# A minibinder against nicotinamidase/pyrazinamidase

The target was bacterial nicotinamidase/pyrazinamidase: MTTALILIDIQNDYFPGGALPVEGSEAATQEAARLLDRWRARHLPVIHVQHLSVRPGAPFLIPGTTGADIHVDVVPLPDEIVVTKNFPNSFRDTPLLERLRAVDADSLVIAGMMTHMCIDSTVRAAFDLGFRCVLAQDACATRNLRLDGADVPAAQVHTAFVAALNGLFAEARLTAAILADA

The starting binder was: DIAEELYERLMEAWDDEEALEELAEELAERFGDEGFVRFLRIFLRSQAGGRNSRRKRRFAKLFYQYLERVAAAQ

Predicted starting complex, target first:
Amino acid sequence: MTTALILIDIQNDYFPGGALPVEGSEAATQEAARLLDRWRARHLPVIHVQHLSVRPGAPFLIPGTTGADIHVDVVPLPDEIVVTKNFPNSFRDTPLLERLRAVDADSLVIAGMMTHMCIDSTVRAAFDLGFRCVLAQDACATRNLRLDGADVPAAQVHTAFVAALNGLFAEARLTAAILADA
Amino acid sequence: DIAEELYERLMEAWDDEEALEELAEELAERFGDEGFVRFLRIFLRSQAGGRNSRRKRRFAKLFYQYLERVAAAQ
């Protein structure tokens, strides 16, 4: 049994100049790249997840656009697995579970965007499927949220969602701590 | 055809966008799969309008490592 690295939706539209820039996307991606380098060096399984917005009129992550490309700092090697998805939960209507079973993975390290959306949905689904999850908390980023005129800054959104996941669903760790154990 | 030859061609084309595009087209045709097309497309689109020597060096290193694996499998 092994630990797979799952990189979720690290795509150009979330970076400066993209259609939906995410605060901290660059710093989070630097940490994700460090995890990726380590997993490659150890020949451990890596799966890239790419979100594609297929609704007519979708404003970002549109198939075929540069905005939907996976960011170059975590570019998939030609022989690395890329799973495309159309919902926040990376397991929904995708071969992700089959791919994880094929590499005999029982635990996951999860990084990417956005903390409150695809990361949250995927970690909870992975827990329900029986995976042990480590969330690389500084390799995830998210945006401001707003409800009924109340604005929640991105840093507070990130902290709240990581705190909600930490314990039962995942162990939240800094990338440096994950690398020290790997 | 060895990984070292293709790596040297990449290094020779390093600062020449036209040469890089030509090399990318050759490799996409030679290996002809979705993974190579995606890998090369991401790099080329990342070079549009700008330059980052650190990213270029990282990409070249990844390219060389991949070519070594392909050469060893043949």

All structures were predicted, and every effect on binding was judged from those computed complexes rather than measured.

## Helices 3 and 4 along the target's loops

In the I42V mutant, the binder's predicted hold was far weaker than that of the parent, meaning the best design so far. I42, on binder helix 3, had rested against target D69, V72 and V75, whereas the mutant could not be placed reliably. Valine is one carbon smaller and probably underfilled this largely nonpolar patch.

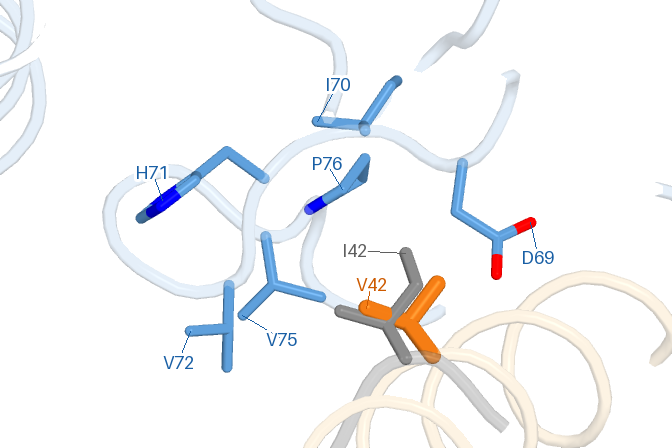
I42V near target D69, V72 and V75, with the old side chain gray, the new one orange and target residues blue. In every panel, a dashed line is a polar contact in that particular model; the text counts only contacts that most of the models share.

For G35Q/F39Y, both on helix 3, predicted affinity fell sharply. Binder G35 had grazed target P78, and F39 had covered target V75, L77 and P78. The mutant had no dependable binding position. Crowding by glutamine or burial of the tyrosine hydroxyl might have been responsible, but neither swap was tried alone.

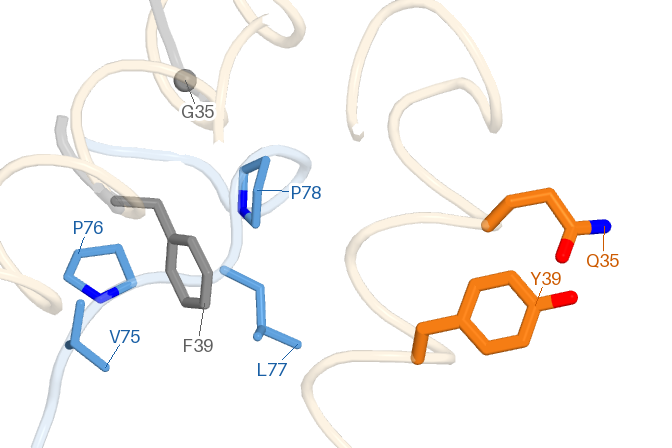
G35Q/F39Y laid onto the parent's pose, beside target V75, L77 and P78.

Swapping in R38H gave a far weaker predicted binder. R38 had stretched from helix 3 to target V82, and with histidine the arrangement of the complex became uncertain. The shorter, mostly neutral side chain probably lacked arginine's reach.

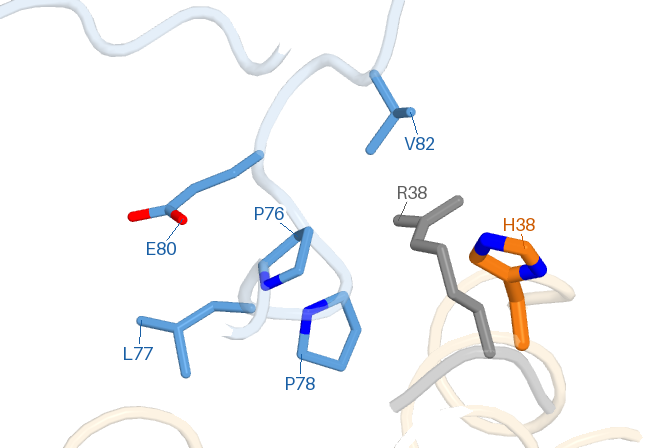
R38H with target L77, P78, E80 and V82.

After Y66D, on helix 4, the binder was expected to bind much more loosely. The tyrosine had leaned on target P78 and D79, and no convincing complex emerged without it. Aspartate removed the ring and may also have been repelled by D79.

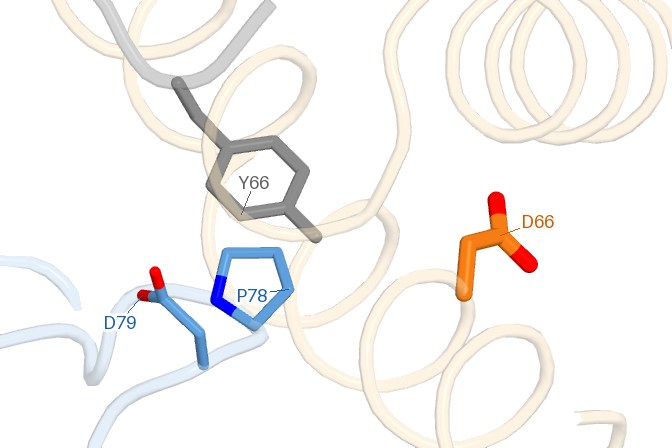
Y66D laid onto the parent's pose, beside target P78 and D79.

The F39M mutant showed essentially unchanged predicted binding and was not kept. Methionine met target V75, L77 and P78 just as phenylalanine had, while binder D33, in a loop, gained contact with P78. This suggested that the patch needed nonpolar bulk more than an aromatic ring.

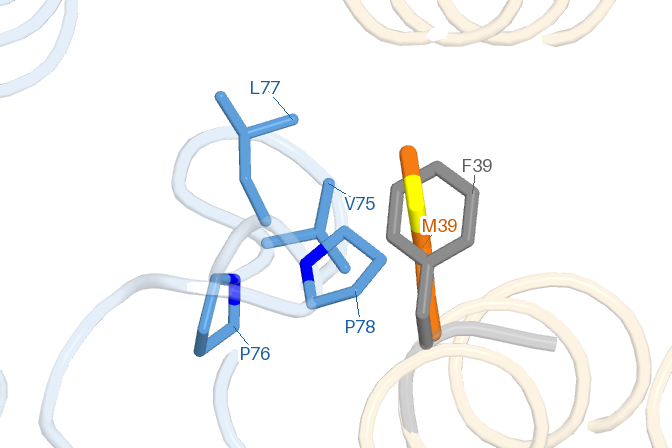
F39M against target V75, L77 and P78.

In the S46Q/Y66N mutant, the modelled hold was weaker. S46, on helix 3, had touched target V72, and binder Y66 had covered target P78 and D79; the mutant's placement was unclear. Added bulk at 46 or the missing ring at 66 could have accounted for the loss.

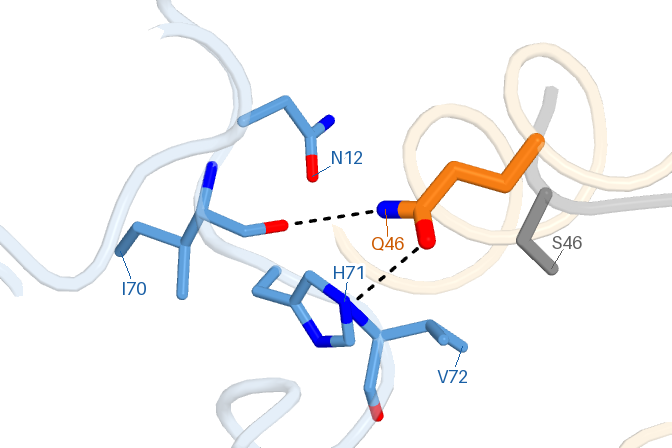
S46Q near target N12, H71 and V72.

For R45K, on helix 3, computed affinity stayed about level, and the parent was retained. Arginine had hydrogen-bonded to the target's G64 backbone, lain against T66 and formed a salt bridge with D69. Lysine only brushed T66 and D69, and binder I42 lost contact with D69. Binder R41 took over the bond to G64, perhaps compensating.

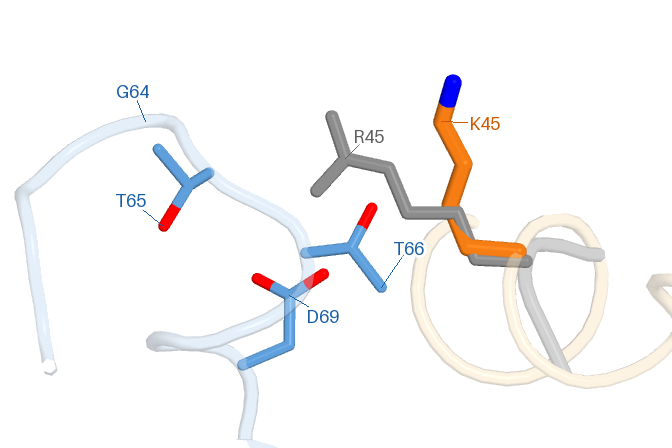
R45K with target G64, T66 and D69.

With F36L/S46L swapped in, the design ended up a much weaker predicted binder. On helix 3, F36 had met target P78 and S46 had met target V72, but the mutant found no trustworthy fit. Leucine may have covered the proline poorly or crowded the valine; the two effects could not be separated.

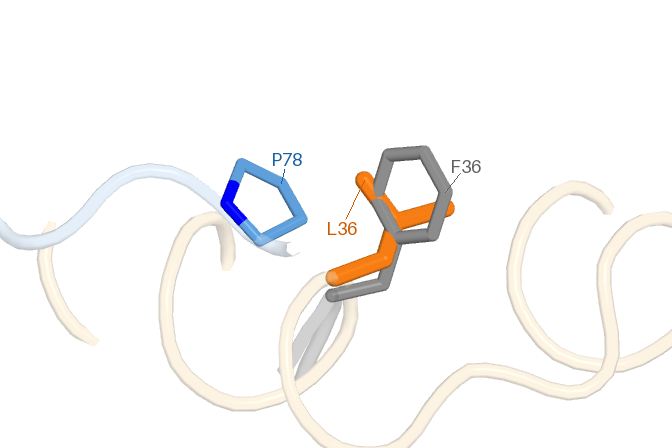
F36L beside target P78.

After R41G, the binder was predicted to bind much as before, and the swap was not adopted. R41, on helix 3, had only skimmed target D69, and glycine made no lasting contact. Binder R45 lost its bond to the target's G64 backbone, so that bond appeared dispensable here.

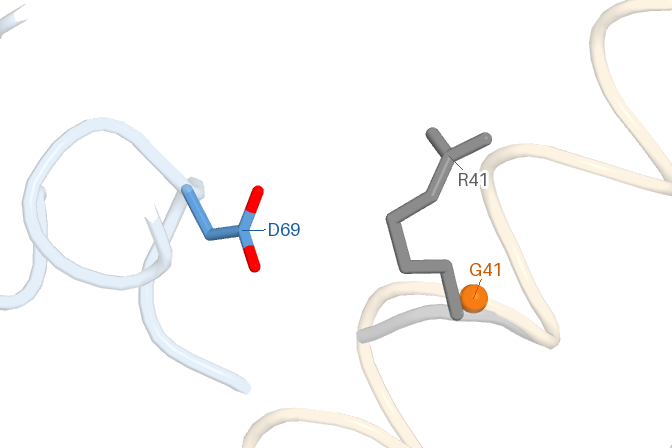
R41G beside target D69.

## The ends and middle of helix 3

The G49R mutant showed improved predicted binding and became the parent. Glycine had made no stable contact, whereas arginine hydrogen-bonded to target N12. Binder D33 also settled against target P78, and binder R38 bonded to the target's L77 backbone. The long polar side chain seemed to extend the interface onto surface that glycine could not reach.

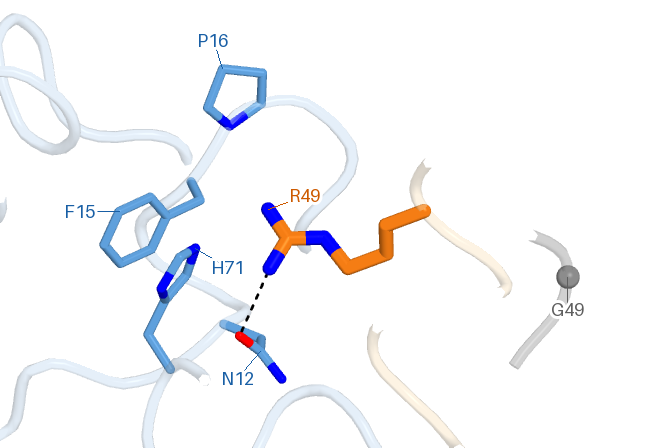
G49R near target N12, F15 and P16, with the old binder laid onto the new pose.

In the F36W mutant, the predicted hold was stronger, and the swap was carried forward. Both rings lay against target P78. Aromatic faces pair well with proline, and the broader indole probably covered it more fully.

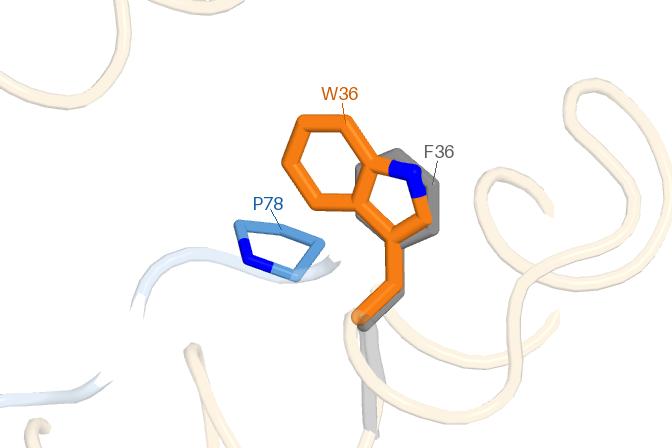
F36W against target P78.

For I42V, now made on this newer parent, predicted affinity fell. Valine kept target V72 and V75 but lost isoleucine's contact with D69. Since R45K had shed that same contact without penalty, poorer filling of the patch seemed a likelier cause than the D69 contact alone.

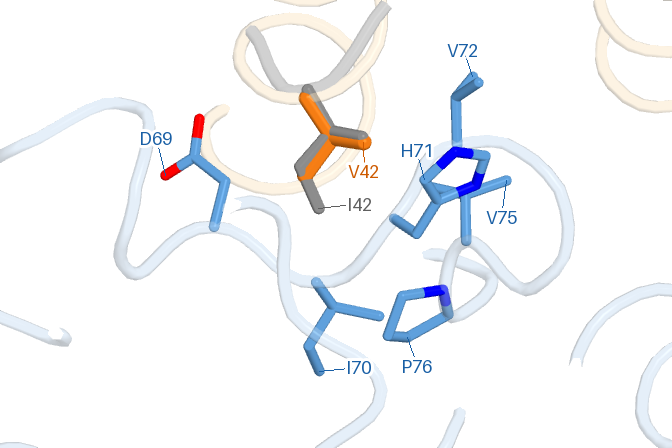
I42V with target D69, V72 and V75.

Swapping in R38K left a weaker binder in the prediction. Arginine had lain against target V82, while lysine found no consistent partner, and binder I42 lost target D69. Positive charge was apparently not enough. Together with R38H, this pointed to arginine's length and flat, hydrogen-bonding tip.

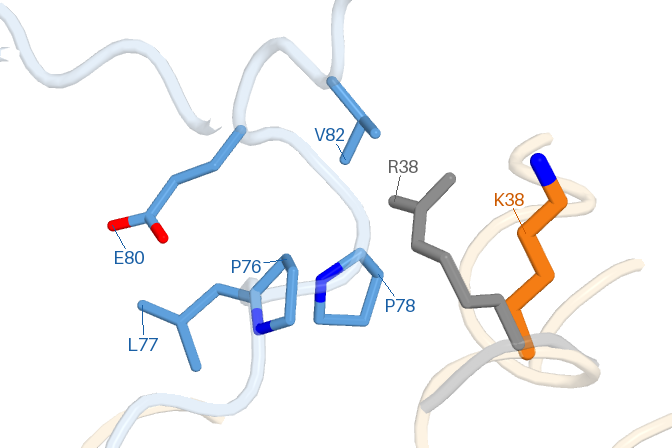
R38K near target L77, E80 and V82.

After Q47V, the binder was expected to bind more loosely. Glutamine had no regular target partner, and valine just grazed target V72. Binder G35 gained a backbone-to-backbone hydrogen bond with target P78, but binder R49 lost its packing against target N12 and T66. Valine, branched close to the backbone, suits helices poorly and may have shifted this one.

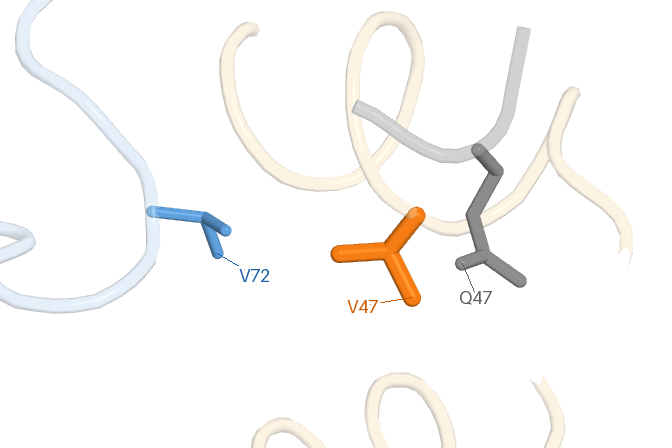
Q47V beside target V72.

## Behind the contact surface

The L44I/Q65R mutant showed better predicted binding and became the parent. Neither position, on helices 3 and 4 respectively, held on to the target before or after. However, binder R38 gained a hydrogen bond to the target's E80 backbone, and binder R45 gained bonds to target T66 and the T65 backbone. The effect was presumably indirect and could not be assigned to either swap.

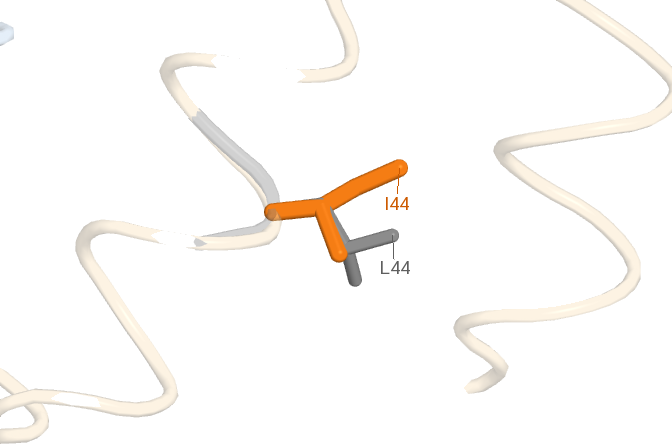
L44I, with no target residue close enough to be drawn.

In the L10F mutant, the computed hold was stronger, and the swap was kept. Neither side chain engaged the target from this site on helix 1, yet binder Y66 gained a hydrogen bond to the target's D79 backbone. Phenylalanine may have adjusted the binder's internal packing, though the contacts did not establish a mechanism.

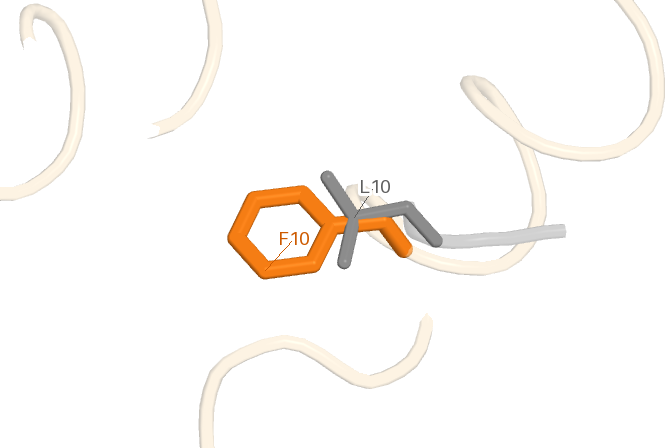
L10F, with no target residue near enough to appear.

## What the target favored

The best design carried L10F/F36W/L44I/G49R/Q65R. It was predicted to bind far better than the start, with a confidently modelled interface.

Its sequence was: DIAEELYERFMEAWDDEEALEELAEELAERFGDEGWVRFLRIFIRSQARGRNSRRKRRFAKLFYRYLERVAAAQ

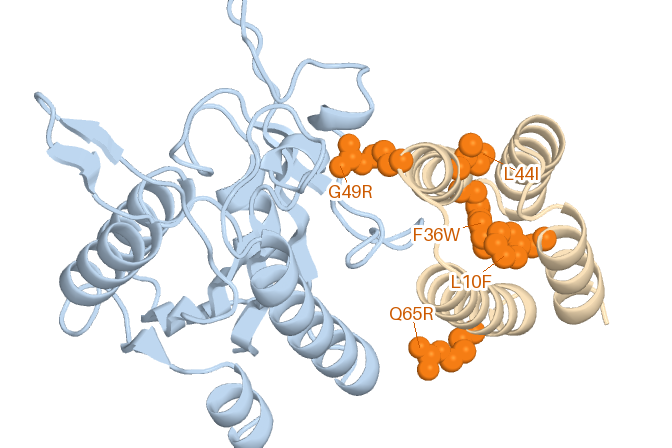
The final complex, with the target pale blue, the binder pale orange and side chains that differ from the start as orange spheres.

The predictions favored nonpolar coverage of the target loop from V72 to P78. On the binder, this meant a broad aromatic ring at 36, phenylalanine or methionine at 39, and isoleucine at 42. Y66 added packing and hydrogen bonds around target D79, while F59 and L62, never varied, lined the same loop.

Around this center, the models favored long polar side chains. Binder R38 reached target V82 and the backbone of L77, P78 and E80, and binder R49 reached target N12, P16 and T66. Position 45, facing target G64 to D69, accepted arginine or lysine. Binder R55 and R69 formed salt bridges with target D73 and D79, respectively, but their importance was untested. Swaps away from the contact surface also improved predicted binding.

The predictions disfavored valine at binder positions 42 and 47, histidine or lysine at 38, and aspartate at 66. Larger residues at 35 and 46, leucine at 36, tyrosine at 39 and asparagine at 66 appeared only in unfavorable pairs, so the case against each was less certain.